Our target was a tRNA-dihydrouridine synthase from Bacillota, or possibly one domain of it. Enzymes of this family reduce uridine in tRNA to dihydrouridine.

Here is the target sequence: MVELAQAVEAAGAQAIAVHGRTRTMLYSGVADWDTIRKVKAAVSIPVIANGDVFSGEAALQCQKRSGADLIMLGRGVFGDPWLFQEVAAALAGQATPPRPPLASRVDTAVEQFRLAEQDKGEHIACLEARKHFAWYLRGVPYSGYYKEKISHISTMADILDIAAGVKRDLR

The site was a largely hydrophobic surface of strands and neighbouring helices, and we began with this 70-residue minibinder: RDYFDGQENAILVELEPDDDPDVVRVRLYRLVDGVFRLLAAALVASDGTATPIPAEDRVLSYEDGILSLQ

Structure prediction before any mutation:
Amino acid sequence: MVELAQAVEAAGAQAIAVHGRTRTMLYSGVADWDTIRKVKAAVSIPVIANGDVFSGEAALQCQKRSGADLIMLGRGVFGDPWLFQEVAAALAGQATPPRPPLASRVDTAVEQFRLAEQDKGEHIACLEARKHFAWYLRGVPYSGYYKEKISHISTMADILDIAAGVKRDLR
Amino acid sequence: RDYFDGQENAILVELEPDDDPDVVRVRLYRLVDGVFRLLAAALVASDGTATPIPAEDRVLSYEDGILSLQ
């Protein structure tokens, strides 16, 4: 990793982002901050750390342990766009507002899917919603019925029906 | 730190280790219209061999000193 980072700098890159986890390490151990720290010591261009940051506290640990100049948010923002403001506040030493209620979070999800429909068409937007809508419901008690319905989304009407049901039935 | 102020074609390289410890996934981005857009990607082996992979439509935004996947 360090040798590759040095070669990338020599080739003219203006910044390097380094992941502390592979794609399949989601449930194992602690991210490899030591590798990022070694890269930061070996190059003179800005180093960005990515290590599955899912909270403001995780962002602080990432920054402290890696020594990186910047933090990158990846899949942690999927289904949780409020993570950005939590991380920004934590790095600035400030308190974060709590996340909105479930009904508001569902409204945010529907808007994401409406924008995707405008950009990519209904078919692709619905395929994406099968994953992203489920991510919005992570940690929601008694959501299994609606997660099953989400897996079969085919139209924007399906999305709206599920959203209405979730807002009516779940907290 | 505003590392990218006034740099209209800044090049960012992203390094992601693969499950194979001899392989790193490498993504090349260029700063265009205020966001980093993916130009190319490859798997790079420890012997220096690079195997191109399809470049997805992948964009990184930069705000408040934080990069975020779109």
């Amino acid at each position: 990793m360090v040798e590759l980072a040095q070669a990338v700098e020599a080739a003219g890159a203006q910044a390097i982002a380094v992941h502390g986890r592979t794609r399949t390490m989601l449930y194992s151990g602690v991210a490899d901050w030591d590798t990022i720290r070694k890269v930061k010591a070996a190059v003179s261009i800005p180093v960005i750390a990515n290590g599955d940051v899912f909270s403001g506290e995780a962002a602080l640990q990432c920054q402290k342990r890696s020594g990186a100049d910047l933090i990158m948010l990846g899949r942690g923002v999927f289904g949780d766009p409020w993570l950005f403001q939590e991380v920004a506040a934590a790095l600035a030493g400030q308190a974060t507002p709590p996340r909105p209620p479930l009904a508001s979070r569902v409204d945010t999800a529907v808007e994401q899917f409406r924008l995707a429909e405008q950009d990519k068409g209904e078919h692709i937007a619905c395929l994406e919603a099968r994953k992203h809508f489920a991510w919005y419901l992570r940690g929601v008690p008694y959501s299994g019925y609606y997660k099953e319905k989400i897996s079969h989304i085919s139209t924007m009407a399906d999305i709206l029906d599920i959203a209405a049901g979730v807002k009516r039935d779940l907290r | 730190r505003d590392y990218f102020d006034g740099q209209e074609n800044a090049i960012l390289v992203e390094l992601e280790p693969d499950d194979d410890p001899d392989v790193v996934r490498v993504r090349l981005y260029r700063l265009v219209d205020g966001v980093f857009r993916l130009l190319a990607a490859a798997l790079v082996a420890s012997d220096g061999t690079a195997t191109p992979i399809p470049a997805e439509d992948r964009v990184l935004s930069y705000e408040d000193g934080i990069l975020s996947l779109q």

The binder's first strand paired with the target's backbone from Gln14 to His19, and its sixth strand with the target's Ile71 and Leu73. Every structure and binding effect I'll describe was a computational judgement, with nothing measured.

We start with Tyr3Phe and Leu69Tyr, which together neither tightened nor loosened the predicted grip. In a binder loop, Phe3 still lay against the target's Pro46, Asp69 and Leu70, but without a hydroxyl it lost the hydrogen bond to Asp69. On the sixth strand, Tyr69 kept leucine's contacts, reached the target's Met72 and hydrogen-bonded to its Asn50. Loss and gain may have cancelled, or neither mattered much. The starting design remained the running best.

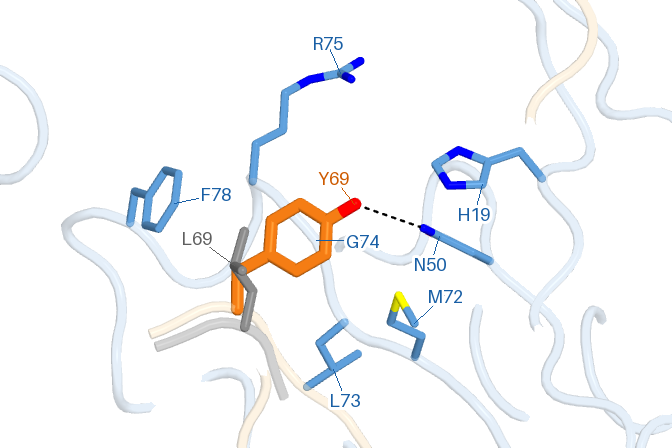
Leu69Tyr is shown near the target's Asn50, Met72 and Phe78, with the old side chain gray, the new one orange and target residues blue. Only one of the repeated predictions is pictured each time, with dashes for its possible hydrogen bonds; the discussion ignores those that don't recur across predictions.

For Leu60Trp with Ser68Gln, the model indicated improved binding. On the binder's fifth strand, leucine had rested on the target's Met72, whereas the broader tryptophan also covered Leu73 and Gly74. On the sixth, serine had only grazed the target, while the longer glutamine lay against its Val77 and Phe84. Fuller coverage of this surface may have helped, though the variant didn't tell us which substitution mattered. Both were carried forward.

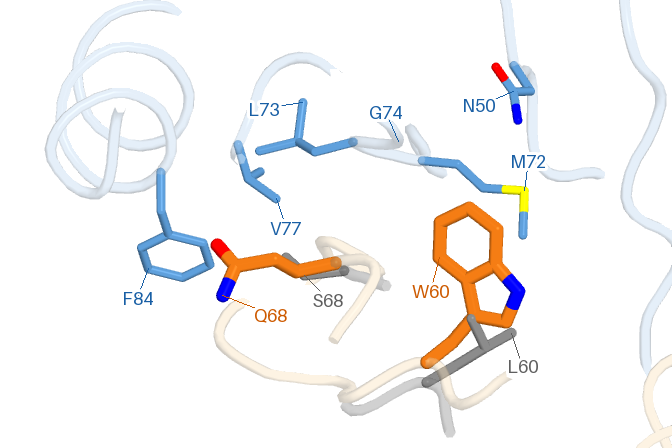
Leu60Trp and Ser68Gln are shown with the target's Met72, Leu73, Gly74, Val77 and Phe84.

With Ile11Pro, binding was expected to be poorer. Isoleucine, in the binder's first strand, had touched the target's Ala13 and made backbone hydrogen bonds with Gln14 and Ala15. Proline stayed paired with Gln14 but lost Ala13 and Ala15. Its constrained ring and missing amide hydrogen suit strands badly, so disturbed pairing was the likely cause. Ile11 stayed.

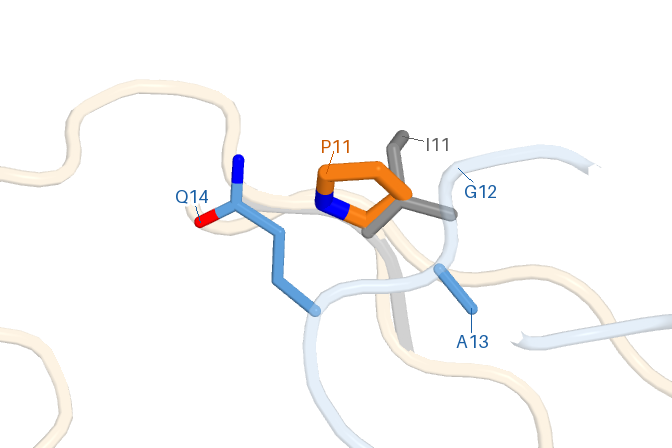
Ile11Pro is shown beside the target's Gly12, Ala13 and Gln14.

The modelled grip of the Val13Phe variant was about that of the running best. This first-strand position kept its contact with the target's Val8 and its backbone bonds to Ala15 and Ala17, and the ring also reached Ala13. There seemed to be room for bulk but little reward, and valine was retained.

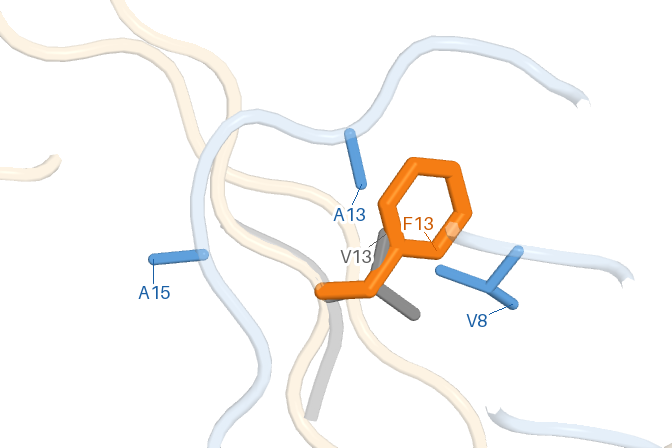
Val13Phe is shown with the target's Val8, Ala13 and Ala15.

For Glu14Asp, Leu15Tyr, Arg25Glu and Ile66Ala together, the prediction was severely impaired binding. No reliable placement of the binder emerged, so we had only the old contacts to go on. In its first strand, Glu14 had hydrogen-bonded to the target's His19, and Leu15 had nestled among the target's Met1, Leu4, Ala5 and Ile16. Arg25, in its second strand, had sat near the like-charged target Arg23. Ile66, in its sixth, had filled a pocket formed by the target's Leu73, Phe84, Val87, Ala88 and Leu91. Emptying that pocket was one plausible cause among several, and none of these substitutions was kept.

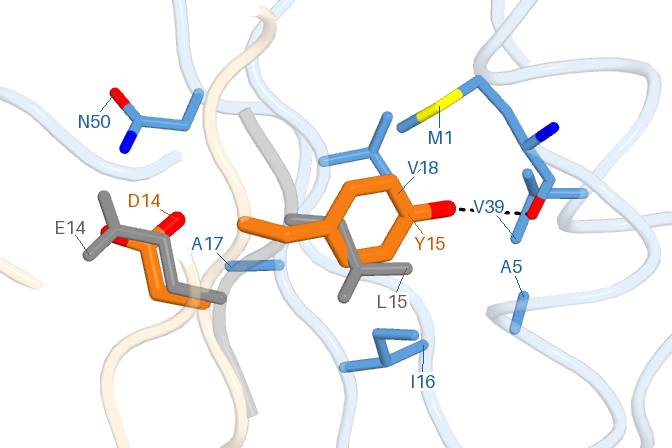
Leu15Tyr and Glu14Asp are shown near the target's Met1, Ala5, Ile16 and Ala17.

With Gly65Pro, predicted binding was far poorer, and the variant was dropped. This glycine, in the binder loop just before Ile66, had merely brushed the target's Leu70 and Ile71, yet with proline the complex became uncertain. Glycine can adopt backbone angles closed to proline, so I suspect the turn needed that freedom to position the sixth strand.

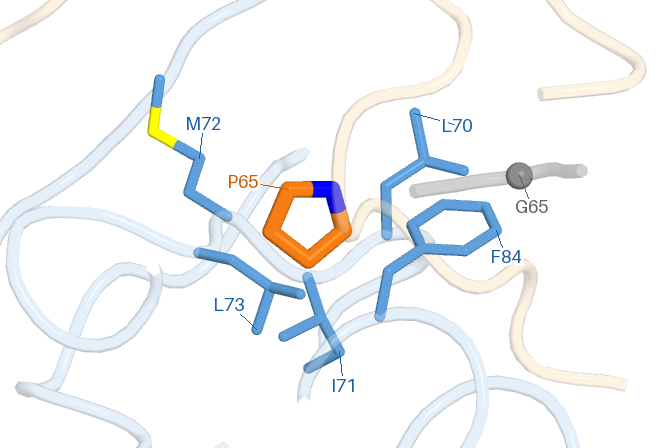
Gly65Pro, laid onto the earlier design's pose, is shown near the target's Leu70, Ile71 and Phe84.

The computed grip of the Leu67Ala variant loosened greatly. The binder's sixth-strand leucine had pressed against the target's Ile48 and Met72 while its backbone paired with Ile71 and Leu73. With alanine, the model found no convincing arrangement. Alanine can still make backbone bonds, which pointed to lost hydrophobic bulk as the problem. Leu67 stayed.

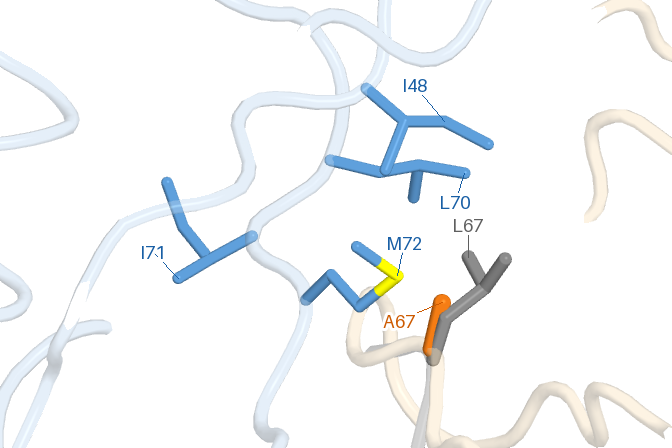
Leu67Ala is shown with the target's Ile48, Leu70, Ile71 and Met72.

For Glu63Arg, the model reported improved binding, and this became the running best. Both side chains, on the binder's fifth strand, leaned on the target's Phe84, so the contacts alone didn't explain the gain. Arginine's positive group can interact favorably with an aromatic ring, but that is my inference.

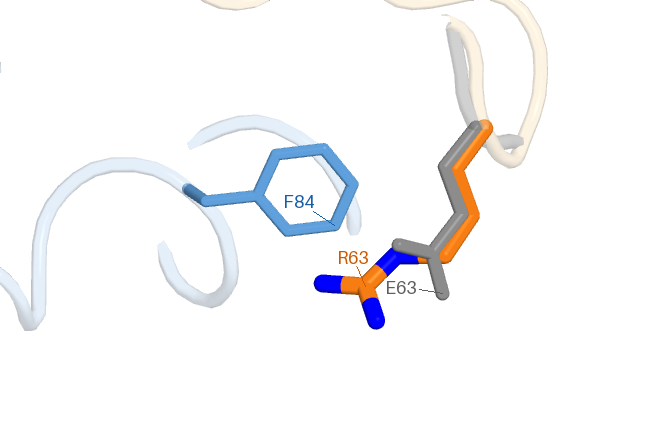
Glu63Arg is shown beside the target's Phe84.

Once Glu16Ala and Arg63Asn were made, binding was expected to be poorer. In the binder's first strand, Ala16 kept glutamate's contact with the target's His19 but lost the oppositely charged Arg23. The binder's Asn63 still met the target's Phe84, though without arginine's length or charge. Either change could have been responsible, and neither was kept.

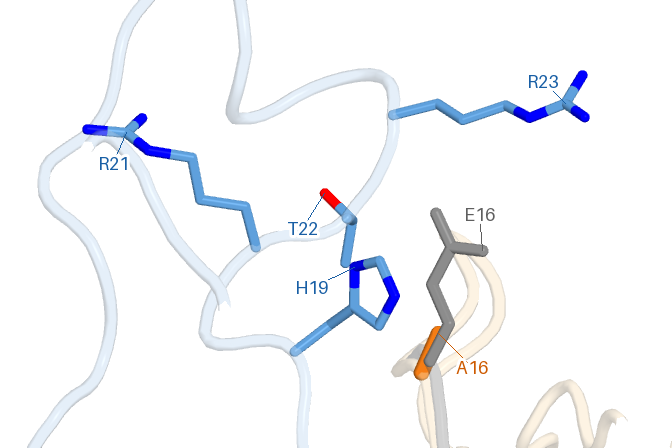
Glu16Ala is shown near the target's His19 and Arg23.

The variant combining Gln7Val, Val24Thr, Ala50Val and Asp64Asn tightened the predicted grip. On the binder's second strand, Thr24 touched the target's Met1 and Leu4, just as the similarly shaped valine had. Binder positions 7, in a loop, and 50, in the fourth strand, made no consistent target contact, and loop position 64 only skimmed the target's Phe84 before and after. The contacts offered no explanation, and all four substitutions entered the running best together.

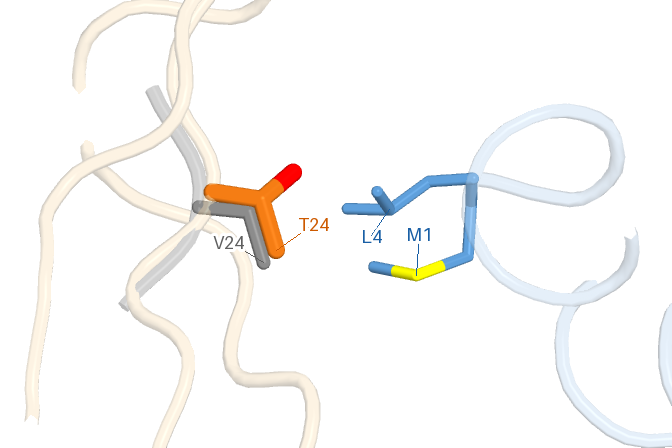
Val24Thr is shown with the target's Met1 and Leu4.

For Val13Tyr, the model returned essentially unaltered binding. Like phenylalanine before it, tyrosine preserved the first strand's pairing and its contact with the target's Val8, and added Ala13. Again a ring brought no evident benefit, so valine remained.

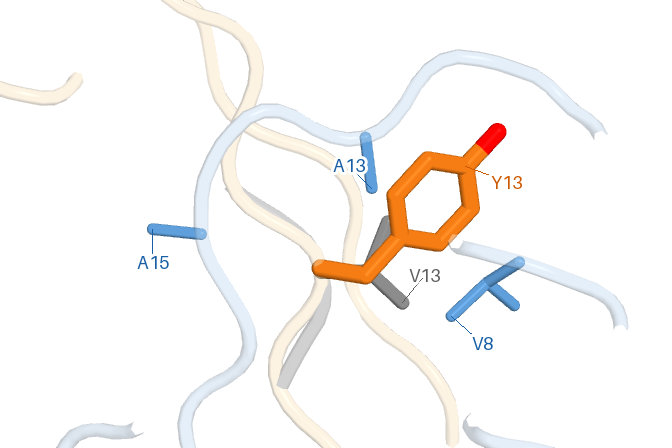
Val13Tyr is shown with the target's Val8, Ala13 and Ala15.

With Leu15Phe and Glu16Val, both in the binder's first strand, binding was predicted to be comparable. Phe15 kept leucine's contacts and added the target's Val8, while Val16 still touched the target's His19. The binder's Thr24, however, lost the target's Met1. The packing seemed to have shifted without improving, and the running best stood.

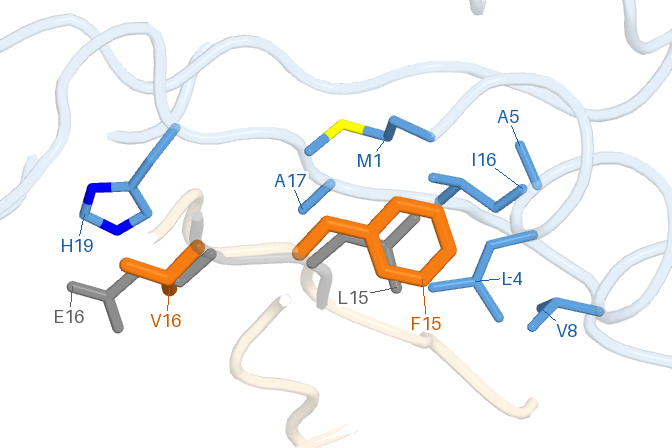
Leu15Phe and Glu16Val are shown with the target's Met1, Leu4, Val8 and His19.

The modelled grip of the variant with Glu16His and Ile66Tyr loosened sharply. The binder's Glu16 had touched the target's His19, and its Ile66 had occupied the pocket around the target's Phe84 and Val87, but the new complex was too uncertain to read. Tyrosine may have been too large or polar for that pocket, although I can't exclude the histidine. Both were discarded.

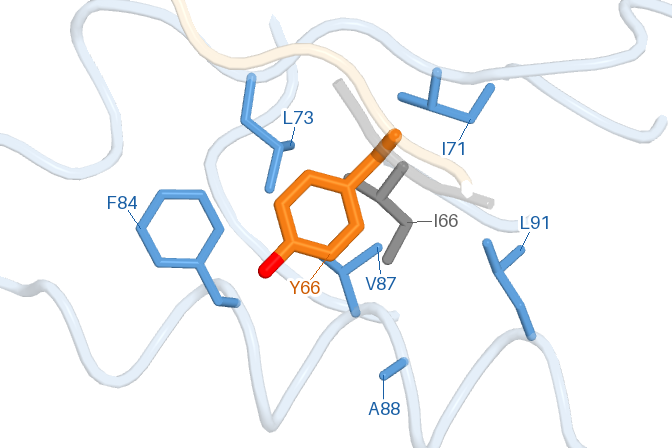
Ile66Tyr is shown among the target's Leu73, Phe84, Val87, Ala88 and Leu91.

For Trp60Leu, a return to the original fifth-strand residue, computed binding was about the same. Leucine held on to the target's Met72 but gave up Leu73 and Gly74. Tryptophan's extra reach thus looked dispensable, hinting that the binder's Gln68 had mattered more in the earlier pair, though other positions had changed since. The running best kept Trp60.

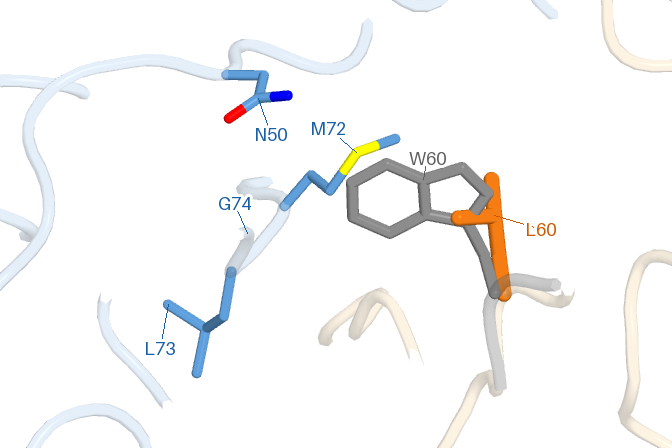
Trp60Leu is shown with the target's Met72, Leu73 and Gly74.

With Asp19Glu, binding was expected to be comparable. Neither acidic side chain in this binder loop engaged the target consistently, and a new contact between the binder's Pro17 and the target's Arg21 made no apparent difference. Asp19 stayed.

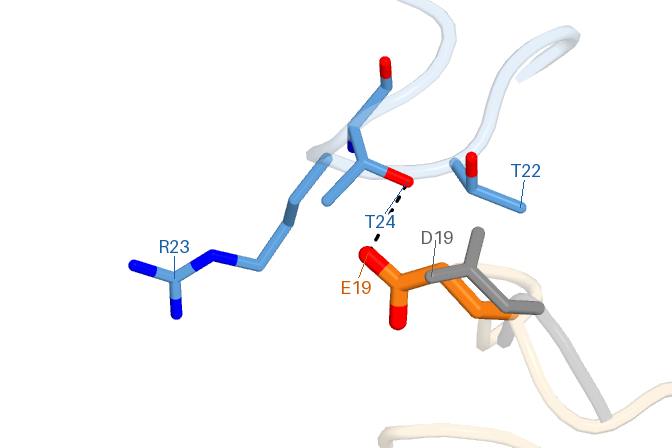
Asp19Glu is shown near the target's Thr22, Arg23 and Thr24.

The variant with Ala10Leu, Ile11Met, Glu14Phe and Arg63Val had a much looser predicted grip. In the binder's first strand, Leu10 made fuller contact with the target's Gln14, but Met11 lost the target's Ala13 and the backbone bond to Ala15. The binder's Phe14 newly reached the target's Val18 and Asn50 while giving up the hydrogen bond to His19. On the fifth strand, Val63 still touched the target's Phe84. Added packing perhaps couldn't repay the lost hydrogen bonds and charge, but no single substitution could be blamed, and none was kept.

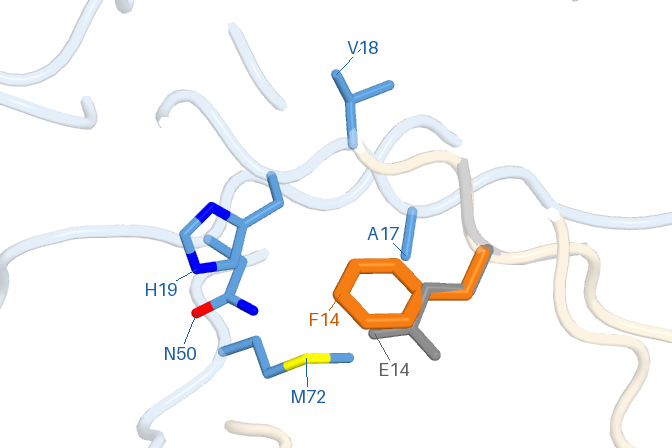
Glu14Phe is shown with the target's Ala17, Val18, His19 and Asn50.

The best design overall therefore carried Gln7Val, Val24Thr, Ala50Val, Leu60Trp, Glu63Arg, Asp64Asn and Ser68Gln. It was predicted to bind far better than the start, with a confidently modelled interface.

Here is its sequence: RDYFDGVENAILVELEPDDDPDVTRVRLYRLVDGVFRLLAAALVASDGTVTPIPAEDRVWSYRNGILQLQ

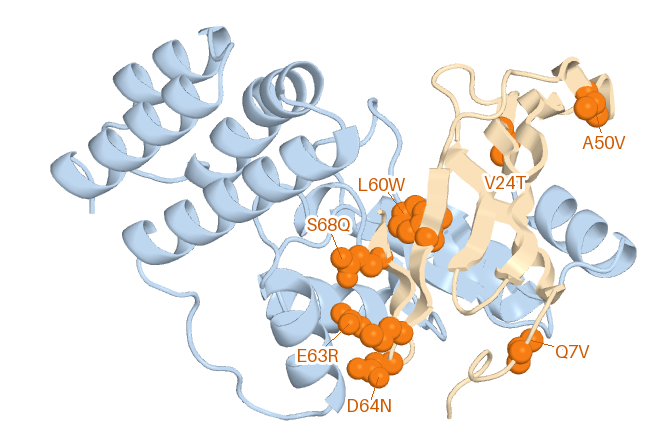
The whole final complex is shown with the target pale blue, the binder pale orange and side chains that differ from the start as orange spheres.

So what did this target want? The predictions favored two binder strands paired with its backbone, through positions 11, 13 and 15 and through 67 and 69. They favored hydrophobic side chains along those strands, with leucine at 67 and, less directly shown, isoleucine at 66. Near the target's Phe84, they preferred arginine at binder position 63 and probably glutamine at 68, and the binder's Glu14 may be worth keeping for its hydrogen bond to the target's His19. Aromatic rings at binder positions 13, 15 and 60 were accommodated without clear benefit. The things to avoid were proline at 11 or 65, alanine at 67 and, judging only from combined substitutions, a much smaller or larger side chain at 66.